# Reading a nanobody interface on a DUF402 protein

The surface this nanobody covers is a set of beta strands and their neighbouring loops, where acidic side chains lie among hydrophobic ones. It belongs to a DUF402 domain-containing protein from Bifidobacterium, and the sequence shown may be just one domain. All structures and binding effects here come from computation, not from laboratory measurement.

Target sequence: MTRFDQTGVTLTKHQNNAALGVNILPDAEMRAYGFTDHVPEEWYLCRKVSEDGTTTLNLTIAKDGSDWVIDVLDEHFLQPYDYQGLLERNPDNGYARAVADECERQYRLLTEAGILTGWHEGMYV

Starting nanobody: QVQLQESGGGLVQPGGSLRLSCAASGLKRYIKIMSWYRQAPGKERELVATTSLYSDTIQYADSVKGRFTISRDNAKNTVSLQMNSLKPEDTAVYYCNLKLFRNGNVSEYWGQGTQVTVSS

Co-folded model of the target and the binder:
């Protein structure tokens, strides 16, 4: 199984997050979950979602509640990792499947913590 | 609008040191990766060092490992490149690069470049 399409091209697809929302917990709880605010106006979370540690789930939340961003990145190649598109073309892509499974687990944990809203099982894969 | 401000280039003798700095401004809420590239005359631009402002991922070109150190100041959206044990082969224009990630897309920005000259 490859990390990318058989052509070797990284595929980019917008994840449809229109139904999602985020809640900002008190600072101590955000830090206890694993968020940092080294960029002062933002909470930031990074989680490894591949066994080799090079694919990460990244969430930034503006502290004023105005905006937030989720992206999955291949940090070795410094580019977006589009596991949804890869699985649409080849459902048996083992690397993309493992990333998808771990992203789902992370979304479930964020939902259970009260940080993520509007997510449900299977929403993305 | 996004702007990159580079500083710190100059002329130095072999074995010397320089510190480059790049500050980003105009940023919106994005996942941010900052890098240094360089281009010597007649050669293609090459990656020198990269770091994420949001993770501990740091990468170096083999030719600079052990001599160059990238560091970041997340509060100022600034990265620096400490260049030690400089060699004539390090002579190049050094460029700050910023990648911004949002919604599965990447936007890329370049600084104006700063000259580093290592010469006897």
């Amino acid at each position: 199984m490859t990390r990318f399409d058989q052509t070797g091209v990284t595929l980019t697809k917008h994840q449809n997050n229109a139904a999602l929302g985020v809640n900002i917990l008190p600072d101590a709880e955000m830090r206890a979950y694993g968020f940092t605010d080294h960029v002062p106006e933002e909470w930031y979370l990074c989680r490894k979602v591949s066994e080799d540690g090079t694919t990460t789930l990244n969430l930034t939340i503006a502290k004023d509640g105005s905006d937030w961003v989720i992206d999955v990145l291949d940090e070795h190649f410094l580019q977006p990792y589009d596991y949804q598109g890869l699985l649409e073309r080849n459902p048996d892509n083992g690397y993309a499947r493992a990333v998808a499974d771990e992203c789902e687990r992370q979304y479930r944990l964020l939902t259970e913590a009260g940080i993520l809203t509007g997510w449900h099982e299977g929403m993305y894969v | 609008q996004v702007q990159l401000q580079e500083s710190g280039g100059g002329l130095v003798q072999p074995g010397g040191s320089l510190r480059l700095s790049c500050a980003a401004s105009g940023l919106k809420r994005y996942i941010k990766i900052m890098s240094w590239y360089r281009q010597a005359p007649g050669k293609e631009r090459e990656l020198v060092a990269t770091t994420s402002l949001y993770s501990d991922t740091i990468q170096y070109a083999d030719s600079v490992k052990g001599r160059f150190t990238i560091s970041r100041d997340n509060a100022k959206n600034t990265v620096s490149l400490q260049m030690n044990s400089l060699k004539p082969e390090d002579t190049a224009v050094y460029y700050c690069n910023l990648k911004l990630f949002r919604n599965g897309n990447v936007s890329e920005y370049w600084g104006q470049g700063t000259q580093v000259t290592v010469s006897s």

Residues are numbered sequentially along each chain, without an antibody numbering scheme. Changes are always in the binder, whose three recognition loops are CDR1, CDR2 and CDR3. Each variant is compared with the parent sequence, meaning the best design up to that point.

## The three loops on the strands

K28S with F101D is predicted to be a large loss for binding. The variant has no reliable docked position, so its contacts cannot be read. In the parent sequence, K28 in CDR1 makes no lasting contact, while F101 in CDR3 lies against target L73, L78, Q79 and P80. Putting a charge on that mostly hydrophobic patch is the likely problem, though the two changes are not separated.

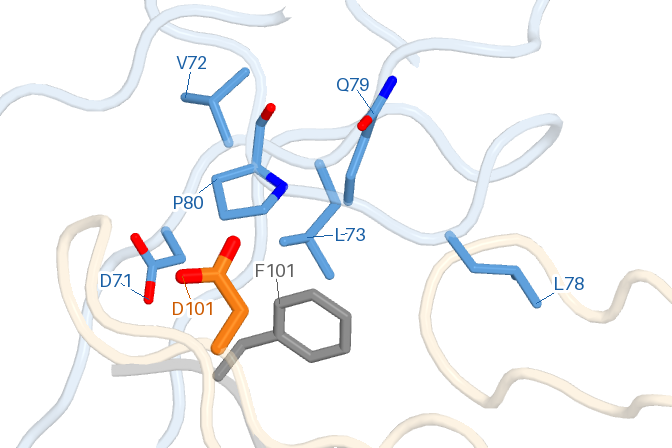
F101D, laid onto the parent's pose near target L73, L78, Q79 and P80, with the old side chain gray, the new one orange and target residues blue. In every panel, a dashed line is a polar contact in that particular model; the text counts only contacts that most of the models share.

Against the target, the Y30H and S55M variant is predicted to perform better, and it becomes the parent sequence. Position 30 in CDR1 stays peripheral, grazing target T60 before and V69 after. In CDR2, S55 hardly reaches target Y44, whereas M55 settles against Y44 and C46. A longer, flexible, nonpolar side chain plausibly fills space that serine leaves empty.

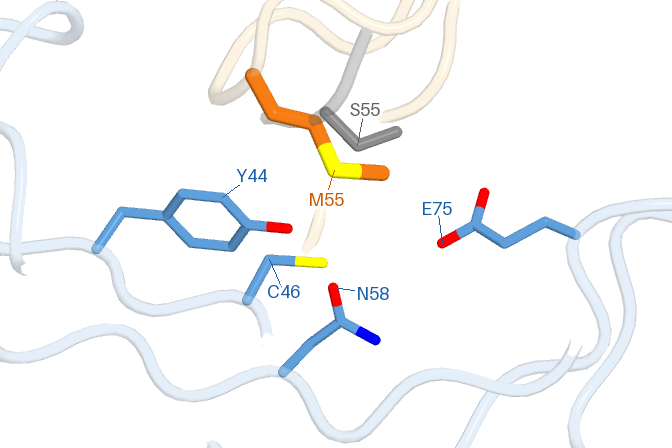
S55M beside target Y44 and C46.

As a result of T50S and R102T, much of the predicted affinity is lost, and the parent sequence stays. Position 50 in CDR2 only brushes target L78 either way. In CDR3, R102 forms a salt bridge with target D67, rests on V69 and hydrogen-bonds through its backbone to D71; short, neutral threonine keeps only faint contact. Binder N103 gains a hydrogen bond to target N17, but the salt bridge from binder R29 to target E42 goes. Losing arginine's reach and charge probably matters most.

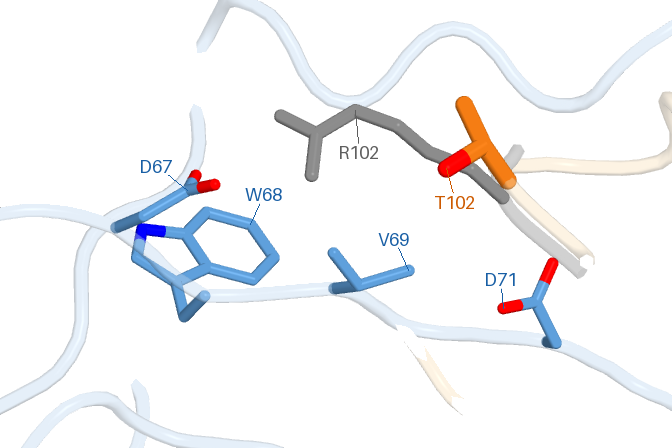
R102T near target D67, V69 and D71.

Per the model, R29N with Y54Q probably enhances recognition of the target, and both changes are carried forward. In CDR1, R29 gives up its salt bridge with target E42 and its packing on A62 and D67, while N29 hydrogen-bonds to T60. In CDR2, Q54 retains tyrosine's hydrogen bond to target E42 and contact with Y44, but leaves V39 and T60. Binder I31 also reaches target D71. Compact amides may fit these polar sites better than bulkier residues.

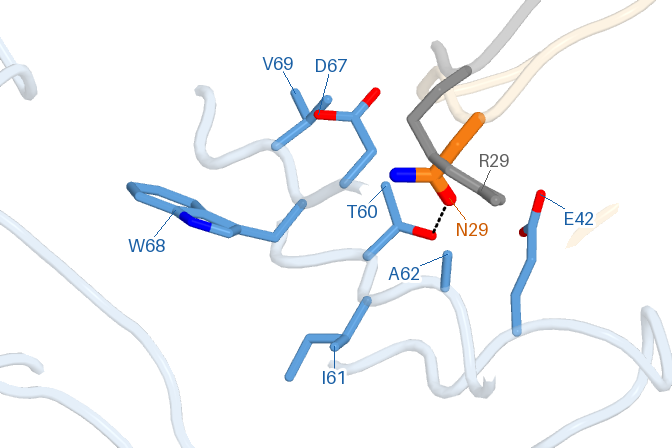
R29N among target E42, T60, A62 and D67.

In silico, L53V with K99Q should sharply lower affinity, so neither is kept. Position 53 in CDR2 is marginal before and after, near target V39. K99 in CDR3 lies against target L78, presumably using its hydrocarbon stem, and glutamine scarcely reaches it. Binder N29 also loses its bond to target T60, and binder M55 leaves Y44, suggesting a shift across the interface.

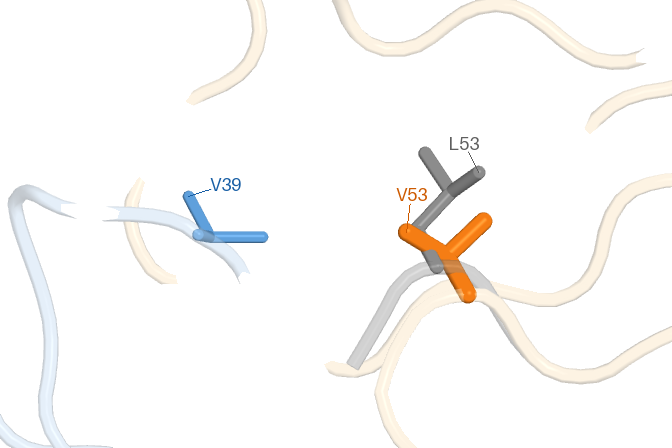
L53V next to target V39.

F101I with G104I, both in CDR3, is a predicted gain for binding and gives the new parent sequence. I101 still touches target L73 and P80 but gives up L78 and Q79. I104 preserves glycine's backbone hydrogen bond to target D71 and adds packing against K13 and P80. Elsewhere, binder Q59 and R72 pick up target H76 and H38, while binder I31 and K99 lose contacts. The added side chain at 104 may outweigh the smaller footprint at 101.

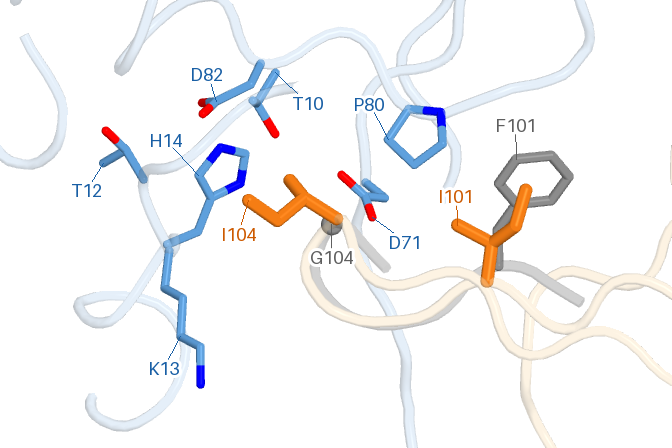
F101I and G104I near target K13, D71 and P80.

## CDR1 and CDR2 around target E42

Against the target, the K28L and K32R variant is predicted to perform far worse than the parent sequence and is dropped. K28 skims target E42, and leucine makes no stable contact. R32, also in CDR1, preserves lysine's salt bridge to E42. However, binder N29 loses its hold on target T60, A62 and D67. Even a charge-conserving change may disturb a loop, although either change could be responsible.

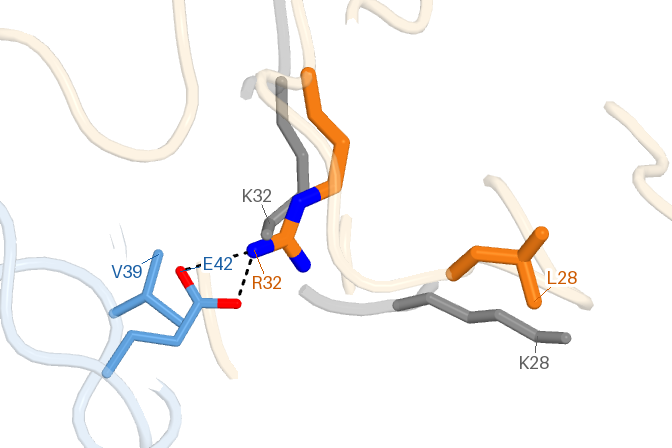
K32R and K28L near target V39 and E42.

As a result of Q54L and I104Y, predicted affinity falls steeply, and the parent sequence stands. L54 lies on target V39 and Y44 but cannot hydrogen-bond to E42. Y104 keeps the backbone bond to target D71 and spreads over Q15, V72, P80, Y81 and D82, while binder N29, I31 and M55 each lose packing. The broader contact apparently cannot offset these losses.

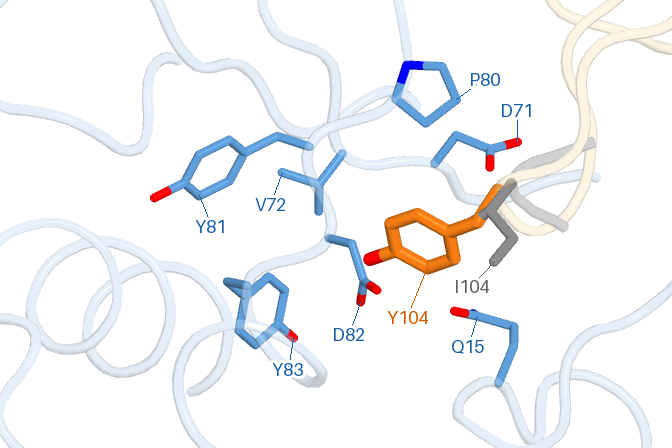
I104Y among target Q15, D71, V72, P80, Y81 and D82.

Per the model, N29F with D56N probably impairs recognition, and neither is retained. In the current parent sequence, N29 hydrogen-bonds to the side chain of target T60 and the backbones of T60 and D67. Phenylalanine covers more surface, including target I61, W68 and V69, but makes none of those bonds. Position 56 in CDR2 remains at the fringe of target H38. Covering polar groups without pairing them may explain the decline.

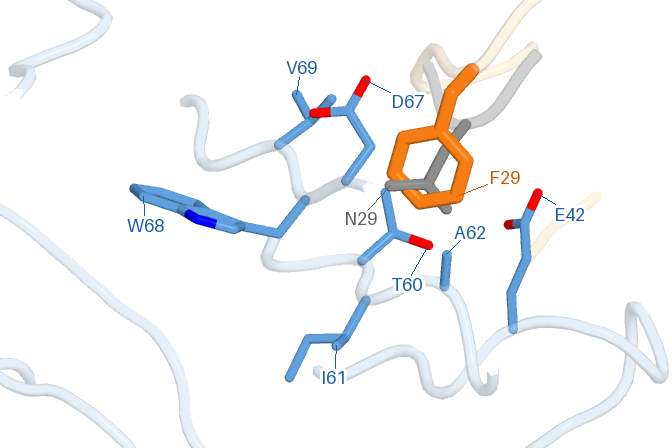
N29F against target E42, T60, I61, A62, D67, W68 and V69.

In silico, Q54W with M55L should greatly lower affinity, leaving the parent sequence in place. W54 presses against target E42, Y44 and T60 without glutamine's hydrogen bond. L55 keeps target C46 but trades Y44 for E75. Binder framework residues R72 and N74 also lose interactions with target H38. Added bulk seems a poor substitute for a polar partner to E42.

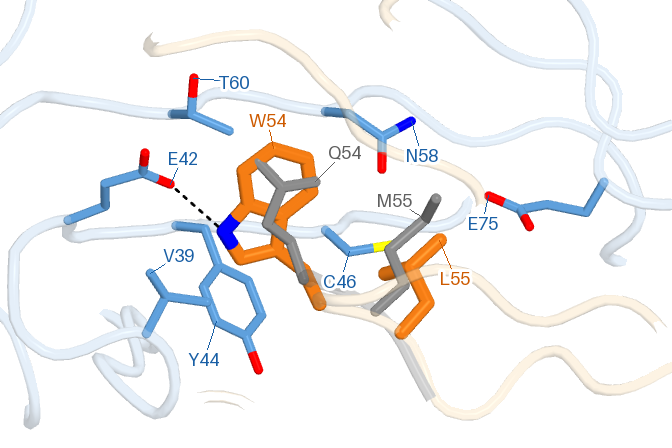
Q54W and M55L near target E42, Y44, C46, T60 and E75.

Q54R with R102Y is a large predicted loss for binding and is discarded. No dependable binding arrangement emerges. The changes replace both the glutamine bonded to target E42 and the arginine paired with target D67. Arginine might seem a natural partner for E42, but any benefit cannot be judged from this pair.

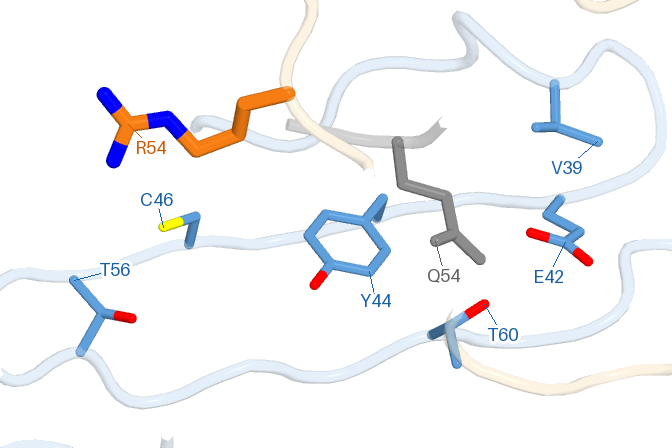
Q54R, laid onto the parent's pose, near target V39, E42 and Y44.

Against the target, the H30Y and Q54S variant performs far worse in the prediction, so the parent sequence remains. The restored Y30 only grazes target V69, much as histidine does. S54 touches target Y44 but makes no bond to E42, probably because it is too short. Binder N29 and M55 also lose target T60 and C46, respectively. Polarity alone appears insufficient at 54.

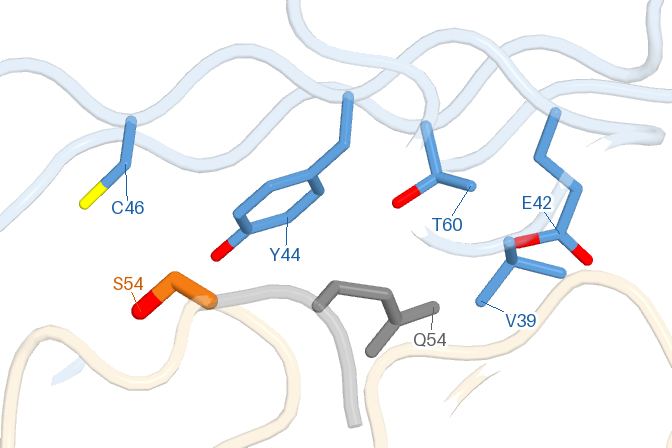
Q54S near target E42 and Y44.

As a result of Q54I and I104N, affinity is expected to drop heavily, and both are set aside. I54 retains target Y44 without bonding to E42. N104 keeps target P80 and the backbone bond to D71 but loses K13. Binder N29 again loses hydrogen bonds. Each replacement of Q54 has a companion change, but their shared decline points to the E42 bond.

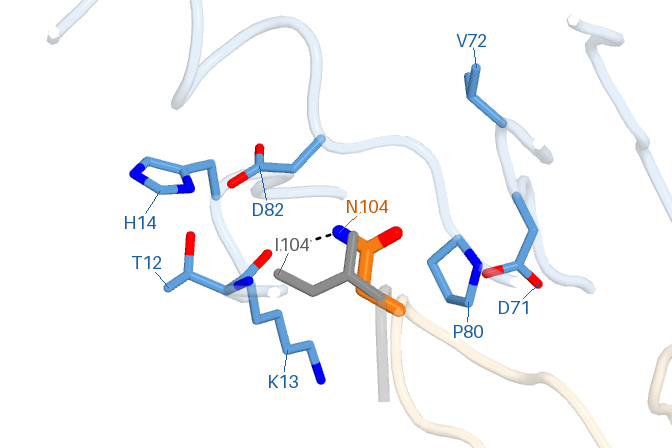
I104N near target K13, D71 and P80.

## CDR1 and CDR3 from target T60 to P80

Per the model, N29G with I31L probably weakens recognition, so the parent sequence is unchanged. Glycine has no side chain to replace asparagine's bonds to target T60 and D67. L31 keeps target L73 but exchanges N58 and V69 for Y44. Binder I104 also loses its backbone bond to target D71, hinting that CDR1's fit affects CDR3.

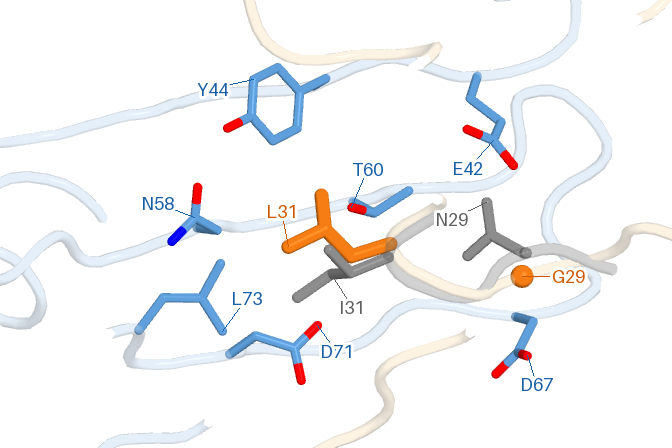
N29G and I31L near target Y44, N58, T60, D67 and L73.

In silico, K28H with N103K should lower affinity, and neither is adopted. Position 28 still skims target E42, and position 103 in CDR3 keeps its backbone bond to target D71. These contacts do not explain the result.

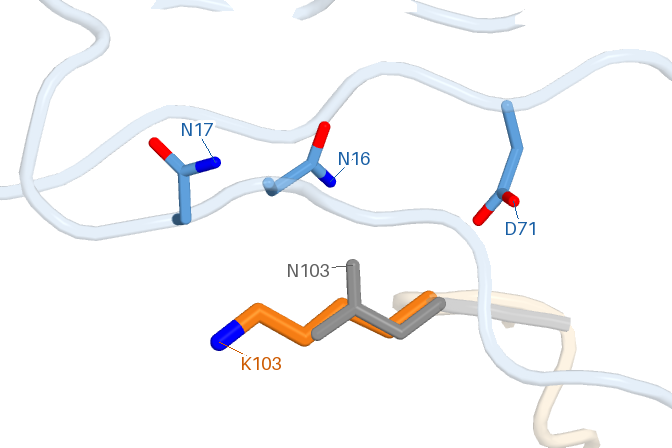
N103K near target N16, N17 and D71.

I33W with I101F is a predicted gain for binding, and this variant becomes the parent sequence. In CDR1, W33 keeps isoleucine's contact with target L78 and extends to E75. The restored F101 regains target L78 and Q79 alongside L73 and P80. Binder I31 recovers target Y44 and D71, though binder Q59 and R72 lose their links to H76 and H38. The two aromatic side chains plausibly cover the L78 patch more fully.

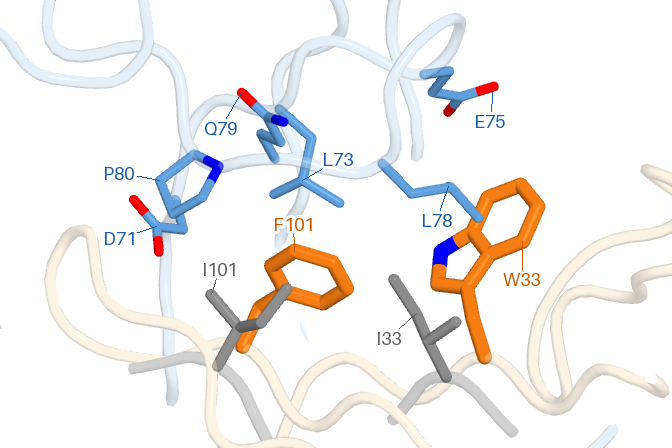
I101F and I33W around target L73, E75, L78, Q79 and P80.

Against the target, the N29R and R102Y variant is predicted to perform far worse, and it is not kept. R29 lies along target E42, A62 and D67 and bonds to S66, but lacks asparagine's bonds to T60 and the D67 backbone. Y102 loses the salt bridge to target D67 and only brushes V69 and D71. Both changes remove specific polar pairings, so either may contribute.

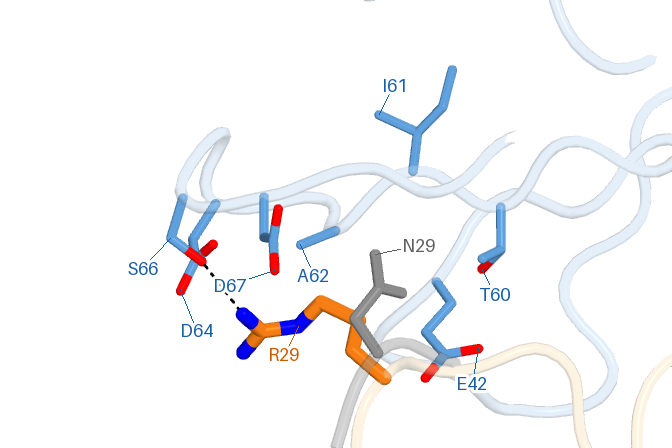
N29R near target E42, T60, A62, S66 and D67.

## The whole interface

The best design overall is the I33W and I101F variant, which differs from the start by R29N, Y30H, I33W, Y54Q, S55M and G104I. It is predicted to bind far better than the start, with a confidently modelled interface.

Final nanobody: QVQLQESGGGLVQPGGSLRLSCAASGLKNHIKWMSWYRQAPGKERELVATTSLQMDTIQYADSVKGRFTISRDNAKNTVSLQMNSLKPEDTAVYYCNLKLFRNINVSEYWGQGTQVTVSS

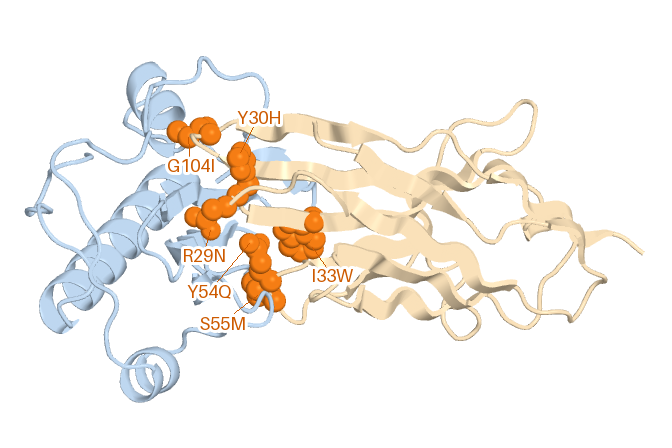
The final complex, with the target pale blue, the binder pale orange and side chains that differ from the start as orange spheres.

The predictions favor well-placed polar partners for the target's strands: binder N29 for T60 and the D67 backbone, Q54 and K32 for E42, and R102 for D67. The backbone of binder positions 103 and 104 pairs with target D71.

Around these, they favor hydrophobic cover: binder F101 and W33 on the L78 patch, assisted by the stem of K99; I31 on target Y44, N58 and L73; and M55 on target Y44 and C46. Binder I104 supplies a medium-sized nonpolar side chain at the edge, finally resting against target H14 and D82.

Because changes come in pairs, these individual preferences remain inferences. The predictions argue against a negative charge at 101, removing the arginine at 102, or replacing the amides at 29 and 54 with residues that cannot reproduce their hydrogen bonds, even when the replacement touches more of the target.